# Substitutions in a minibinder against a bacterial TPR repeat-containing protein

The target was a TPR repeat-containing protein from Bacteria.

Target sequence: MAELPDSIYGEIKRLCAVGDEHAERQAYPNAVASYWAAWDLLPEPKTEWNAATWILVAIGDANYLGEDYVAGRDNLSYAMRCPGAIGNPFIHLRLGQCQFEIGNFERAADELMRAYMGEGREIFDEDDPKYFQFLASRATDIQ

Starting binder sequence: KKSKEIDVKNSKEGKKAIEKVLEKLSEEIKKNPIFVKIAELDEFKYILIKIGNFVFQFKFEKD

Structure prediction before any mutation:
């Protein structure tokens, strides 16, 4: 995997930091806008960079926190094309939560199970207990 | 960015990429314990296998 030029990498990090500041203030649409600006700096093909994964996950996380579950589902699904995404417990968790909120319960269960398989019950501890309760109602051999 | 419409089925580049992954995996197997987790969801069985930095997840019907 090639490395990004330092100037592009630095500006991506700066825009993502701005996005993070917005997210900390619960200004999720502004956070998403800053993250998309960072995405626009990626050279083509954009999905081959490690940074592509970070940026899309940040967008999907902000979508989820801002209750835009359709956007979160779409962006986190797209992140699965990027390096290191498949099997990443947090990405599966957020995608599963978005699918749950949309009502796609079969996909939600699959994604939440993948998050559980990768990191265990603890990945669910910071969020509404309903997600793990949902998974536990359908799965066996989980704790 | 170069290029490649690689015919993945038989491409020399595809075979080299696979061989590289297998070499790295072989090194990880020598250095690290293998962790296996199994769980069930509906009619499916999920298996995770972790060897160092390599993680494999499988989903298949219990039948």
């Amino acid at each position: 995997m090639a490395e990004l030029p330092d100037s592009i990498y630095g500006e991506i990090k700066r825009l993502c930091a701005v996005g993070d500041e917005h997210a900390e203030r619960q200004a999720y649409p502004n956070a998403v806008a800053s993250y998309w600006a960072a995405w626009d700096l990626l050279p083509e093909p954009k999905t081959e960079w490690n940074a592509a994964t970070w940026i899309l996950v940040a967008i999907g996380d902000a979508n989820y926190l801002g209750e835009d579950y359709v956007a979160g589902r779409d962006n986190l699904s797209y992140a699965m094309r990027c390096p290191g995404a498949i099997g990443n417990p947090f990405i599966h968790l957020r995608l599963g939560q978005c699918q749950f909120e949309i009502g796609n319960f079969e996909r939600a269960a699959d994604e939440l199970m993948r998050a559980y398989m990768g990191e265990g019950r603890e990945i669910f501890d910071e969020d509404d207990p309903k997600y793990f309760q949902f998974l536990a109602s359908r799965a066996t051999d989980i704790q | 960015k170069k290029s490649k419409e690689i015919d993945v089925k038989n491409s020399k580049e595809g075979k080299k990429a696979i061989e590289k992954v297998l070499e790295k995996l072989s090194e990880e197997i020598k250095k690290n314990p293998i962790f296996v987790k199994i769980a069930e969801l509906d009619e499916f069985k999920y298996i995770l296998i972790k060897i160092g930095n390599f993680v494999f997840q499988f989903k298949f019907e219990k039948d």

Every structure and binding outcome described here was computed, not measured.

## Round 1

Threonine in place of binder Leu48 was predicted to be neutral, and the starting sequence remained the working design. Leu48, on strand 3, had rested against target Met117. The variant could not be placed reliably on the target, so whether the smaller, more polar threonine kept that contact was unknown.

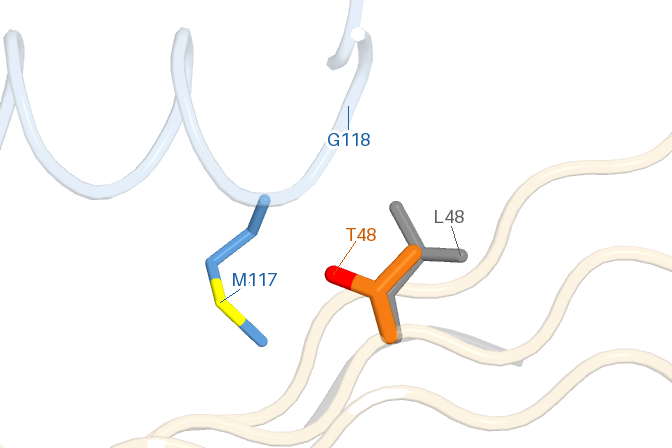
Threonine in place of Leu48 near target Met117 and Gly118, with the old side chain gray, the new one orange and target residues blue. Throughout, dashed lines are the polar contacts of just the one model drawn; a bond that most other predictions lack is treated as absent in the text.

## Round 2

Isoleucine in place of Lys37 and histidine in place of Ala39, both on strand 2, together ranked lower. Lys37 had hydrogen-bonded to the backbone of target Tyr116 and lain against Met117, while Ala39 met target Met113. No dependable complex emerged. Isoleucine cannot donate a side-chain hydrogen bond and histidine needs more room than alanine, so either might have been responsible.

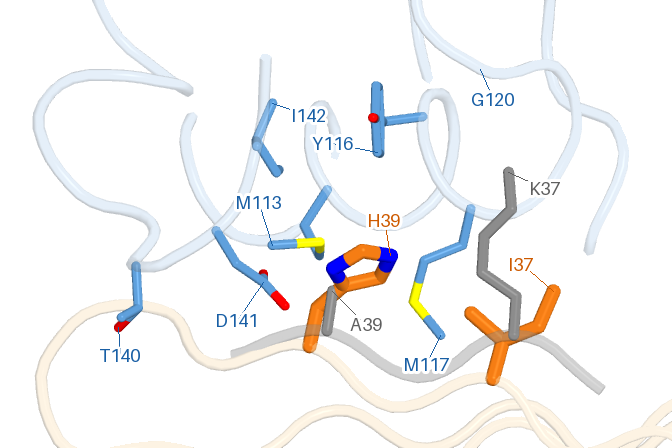
Isoleucine 37 and histidine 39 near target Met113, Tyr116 and Met117.

## Round 3

Valine in place of Ala39, with threonine in place of Gln57, gave a predicted loss. Gln57, on strand 4, had only grazed target Gly87, Arg114 and Met117. Branched valine may have crowded target Met113, but the binding geometry was uncertain and the two effects could not be separated.

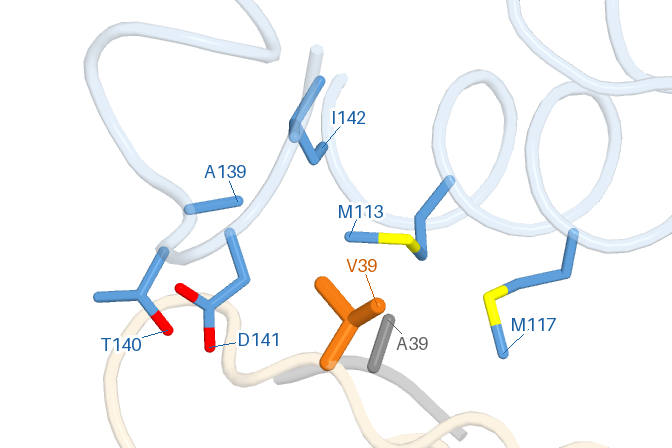
Valine in place of Ala39 near target Met113, Met117 and Thr140.

## Round 4

With leucine in place of Glu40 and lysine in place of Tyr46, the binder was predicted to bind worse. Glu40 had made a main-chain hydrogen bond with target Thr140, which leucine could in principle retain. Tyr46, on strand 3, had hydrogen-bonded to target Asp110 and covered Met113 and Met117. Losing its ring was a plausible cause, though untested alone and unsupported by a reliable model.

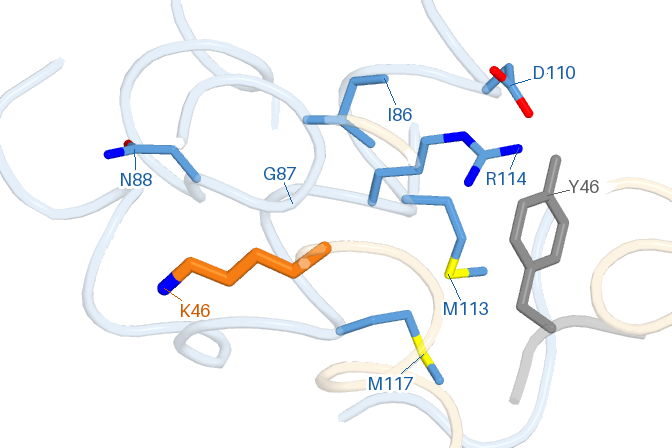
Lysine in place of Tyr46, overlaid on the earlier design's pose, near target Asp110, Met113 and Met117.

## Round 5

Aspartate in place of Glu40 left the ranking essentially unchanged and was not kept. The main-chain bond to target Thr140 persisted, as expected for a contact that does not use the side chain. The aspartate lay near the like-charged target Asp141, and binder Tyr46 gained packing against target Asp110, with no evident net effect.

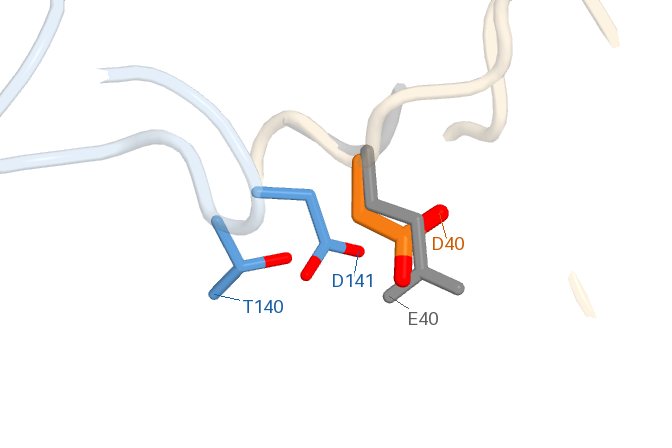
Aspartate in place of Glu40 beside target Thr140 and Asp141.

## Round 6

Glutamate in place of Asn53 produced a large predicted gain and entered the working design. Neither residue at this loop position made a persistent target contact. Instead, binder Glu5 on strand 1 newly packed against target Ile86 and hydrogen-bonded to His92 and the Gly87 backbone. The benefit was presumably indirect, through better seating of strand 1, although the contacts did not reveal how.

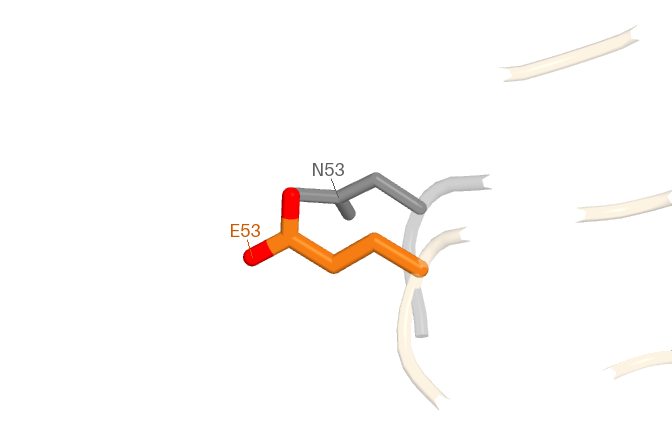
Glutamate in place of Asn53, with no target residue near enough to be drawn.

## Round 7

Asparagine in place of Ser3 was predicted to be strongly deleterious. On strand 1, serine had brushed target Ile86, and asparagine also reached lightly to Gly87 and Asn88. Binder Glu5 lost its hydrogen bonds to target Gly87 and His92 and its packing against Arg114. The larger side chain may have disturbed its neighbor, trading well-directed polar bonds for glancing contacts.

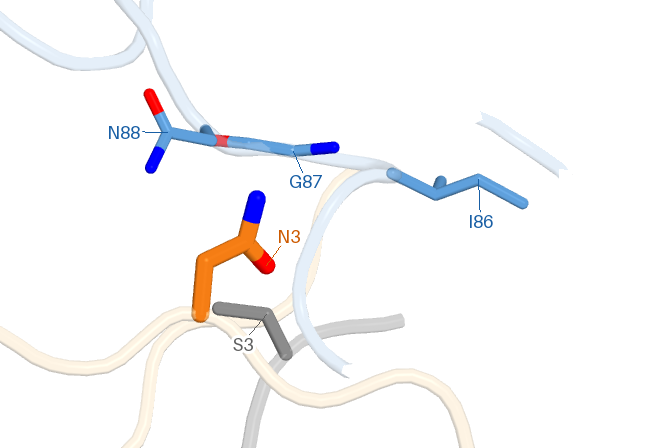
Asparagine in place of Ser3 near target Ile86, Gly87 and Asn88.

## Round 8

Aspartate in place of Glu40, combined with valine in place of Ile47, ranked far lower. Ile47, on strand 3, had made only marginal contact with target Met117, and the variant had no well-defined binding mode. Because Asp40 had been neutral on the starting sequence, suspicion fell on the smaller valine, perhaps through looser packing within the binder, but it was not tested alone.

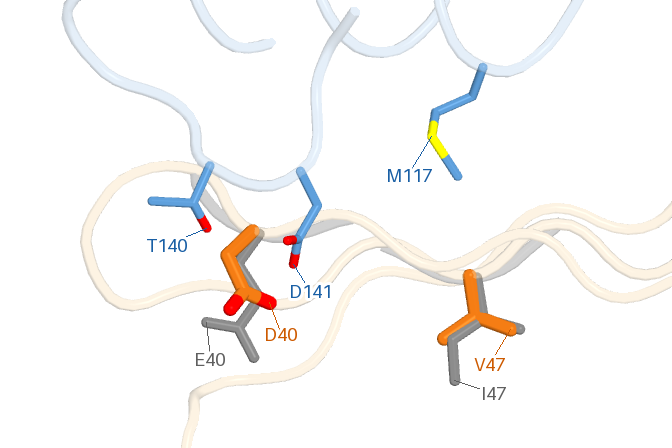
Aspartate 40 and valine 47 with target Met117, Thr140 and Asp141.

## Round 9

Arginine in place of Leu48 was expected to make a much weaker binder. No trustworthy complex was obtained, but a long, charged side chain probably suited the nonpolar surface of target Met117 poorly. Since threonine had been neutral in round 1, added charge or length seemed a likelier cause than the loss of leucine itself.

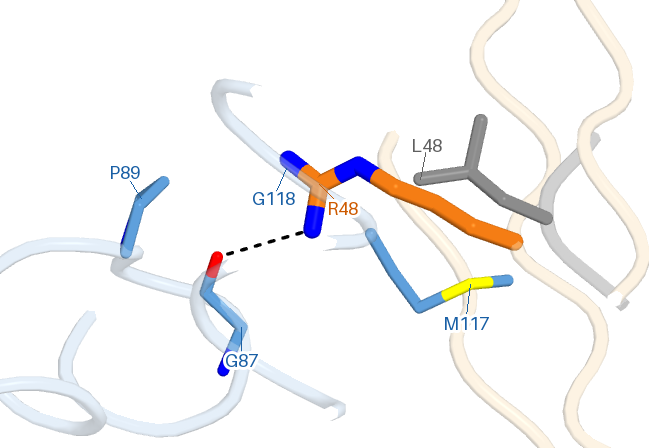
Arginine in place of Leu48 near target Pro89, Met117 and Gly118.

## Round 10

Alanine in place of Val21 and aspartate in place of Glu40 brought a large predicted loss. Val21, in helix 1, had no regular contact with the target, and the variant's placement was unresolved. Shortening it may have weakened the binder's own fold, but the interface contacts offered no explanation.

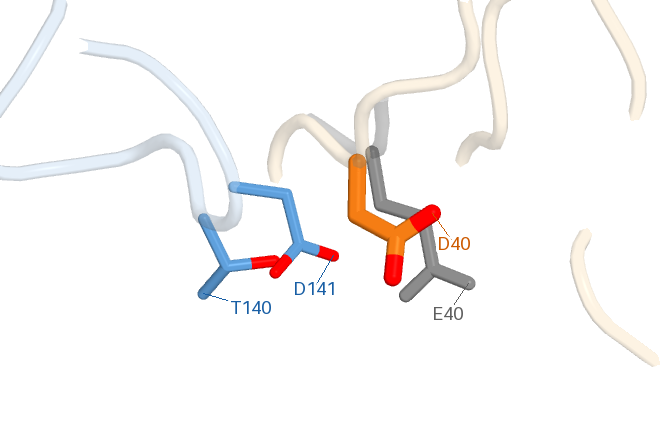
Aspartate in place of Glu40 next to target Thr140 and Asp141.

## Round 11

With tryptophan in place of Leu41, the design was predicted to bind far worse. Leu41, on strand 2, had nestled among target Ala109, Met113, Arg138 and Ala139. The variant yielded no credible arrangement, and the bulky, rigid indole probably exceeded the space available.

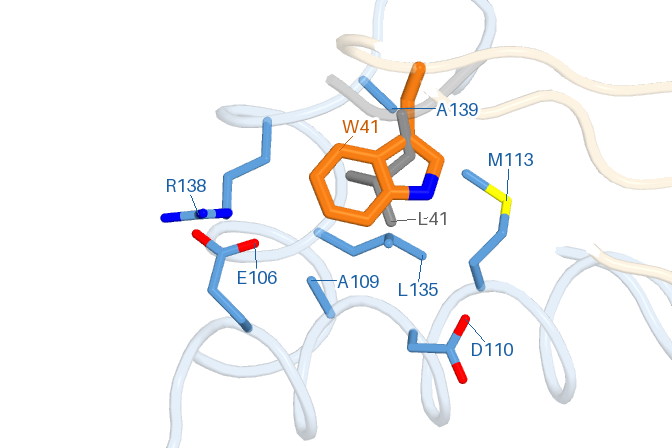
Tryptophan in place of Leu41 among target Ala109, Met113, Arg138 and Ala139.

## Round 12

Serine in place of Lys37 together with lysine in place of Ala39 ranked much lower. In the working design, Lys37 hydrogen-bonded to the backbone of target Tyr116 and Met117, which serine was probably too short to reach. Lysine at 39 would also bring bulk and charge to target Met113. With no reliable complex, either explanation remained possible.

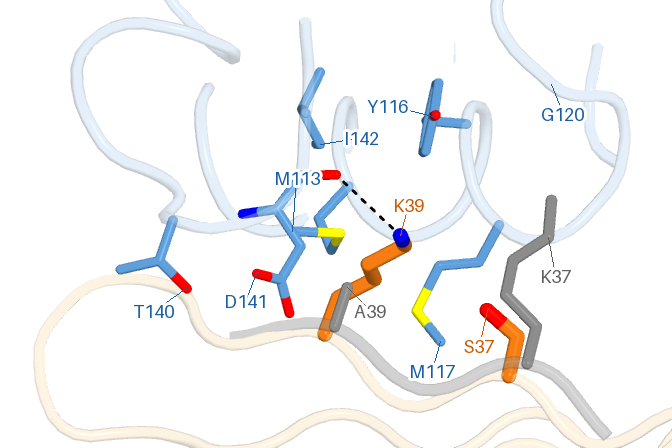
Serine 37 and lysine 39 near target Met113, Tyr116 and Met117.

## Round 13

Serine in place of Lys1 and leucine in place of Gln57 were predicted to be beneficial, and both joined the working design. Position 1 made no lasting target contact before or after. Where glutamine had only skimmed the surface, Leu57 packed against target Arg114 and Met117. Nonpolar contact with the methionine and the arginine's aliphatic stem was the likelier source of the gain, though neither substitution was isolated.

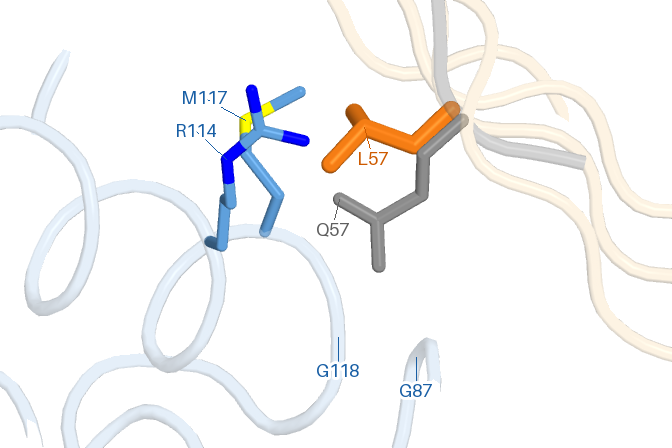
Leucine in place of Gln57 near target Gly87, Arg114 and Met117.

## Round 14

Phenylalanine in place of Leu41 was predicted to be highly deleterious. The ring kept leucine's partners and also reached target Phe134 and Leu135. However, binder Ala39 lost contact with target Met113, and binder Asp42 no longer lay close to the like-charged target Glu106. These shifts suggested that the ring displaced strand 2, so touching more of the target did not mean a better fit.

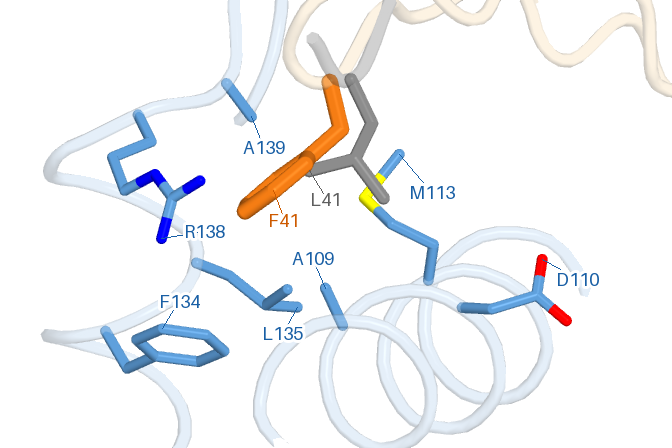
Phenylalanine in place of Leu41 among target Ala109, Met113, Phe134, Leu135 and Arg138.

## Round 15

Asparagine in place of Ser3, paired with aspartate in place of Glu40, gave a large predicted loss. Asn3 lightly touched target Ile86 and Gly87. Asp40 kept the main-chain bond to target Thr140 while lying near Asp141, and binder Asp42 gained a main-chain bond to target Arg138. These contacts did not account for the decline, but round 7 pointed to Asn3.

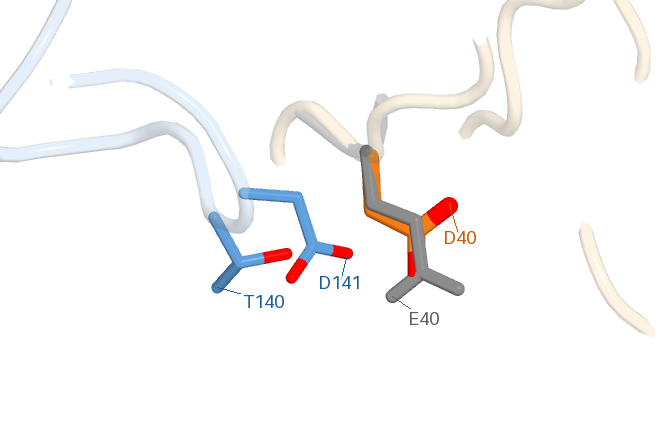
Aspartate in place of Glu40 alongside target Thr140 and Asp141.

## Round 16

Methionine in place of Leu41 and isoleucine in place of Leu57 were expected to yield a far weaker binder. Met41 retained leucine's partners, whereas Ile57 kept target Arg114 but lost Met117. Binder Glu5 lost its bond to target Gly87, and binder Lys37 gave up packing on target Tyr116 while gaining a bond to the Met117 backbone. Isoleucine's different branching may have loosened the fit, but a cost from the flexible methionine could not be excluded.

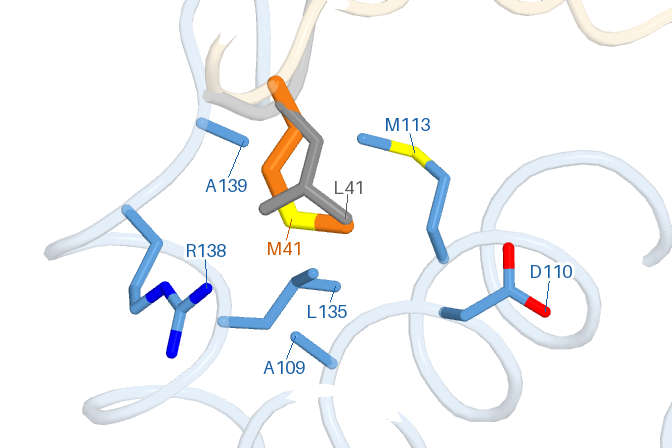
Methionine in place of Leu41 among target Ala109, Met113, Arg138 and Ala139.

## Round 17

Aspartate in place of Glu40 with threonine in place of Lys50 was predicted to be neutral and was not adopted. Asp40 preserved the main-chain bond to target Thr140 and again lay near Asp141. Position 50, on strand 3, had no sustained target contact with either side chain, consistent with the unchanged ranking.

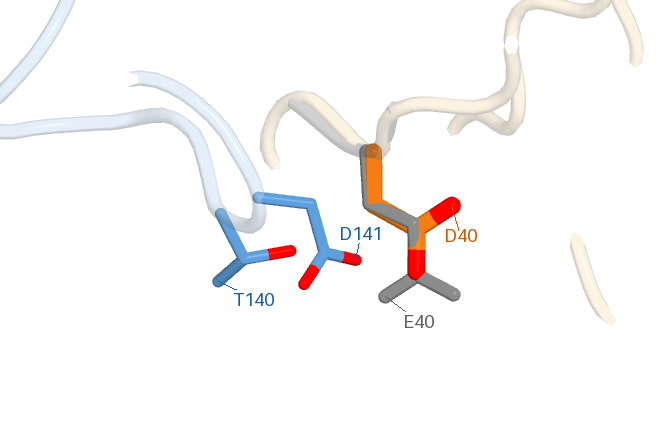
Aspartate in place of Glu40 adjacent to target Thr140 and Asp141.

## Final design

The best design was that of round 13, carrying Ser1, Glu53 and Leu57. It ranked far higher than the starting sequence, and its interface was predicted with confidence.

Final binder sequence: SKSKEIDVKNSKEGKKAIEKVLEKLSEEIKKNPIFVKIAELDEFKYILIKIGEFVFLFKFEKD

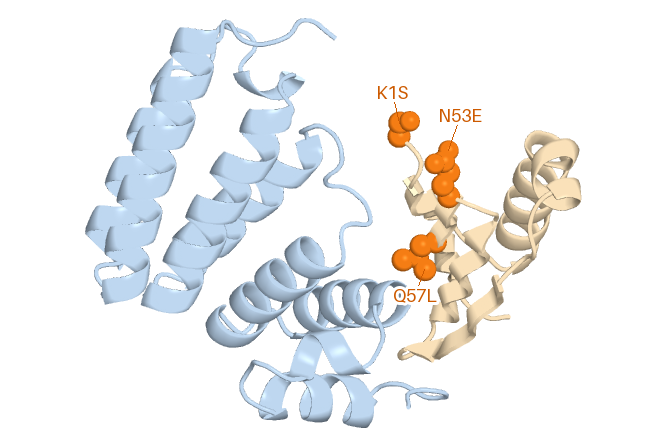
The final complex, with the target pale blue, the binder pale orange and side chains differing from the start as orange spheres.

## What the predictions favor

The predictions favored close-fitting, largely nonpolar side chains over target Met113 and Met117, supplied by binder Ala39, Leu41, Tyr46, Leu48 and Leu57. Leucine was preferred at 41, where aromatic rings were strongly disfavored. Position 48 tolerated threonine on the starting sequence, whereas arginine was later deleterious. A small residue at 39, tyrosine at 46 and leucine at 57 also appeared preferable, although that evidence came only from paired substitutions.

Polar contacts surrounded this patch in the final model. Binder Lys37 reached the backbone of target Tyr116, Tyr46 and Lys59 engaged target Asp110, and Asp42 formed a salt bridge with target Arg138. Position 40 bonded to target Thr140 through its main chain and could accept either acidic residue. On strand 1, Glu5 hydrogen-bonded to target Gly87 and His92, and both Glu5 and Asp7 formed salt bridges with target Arg114.

Residues with little or no target contact also mattered. The predictions favored glutamate at 53 and serine over asparagine at 3, both apparently helping to seat Glu5, and, less certainly, argued against shortening Val21 or Ile47.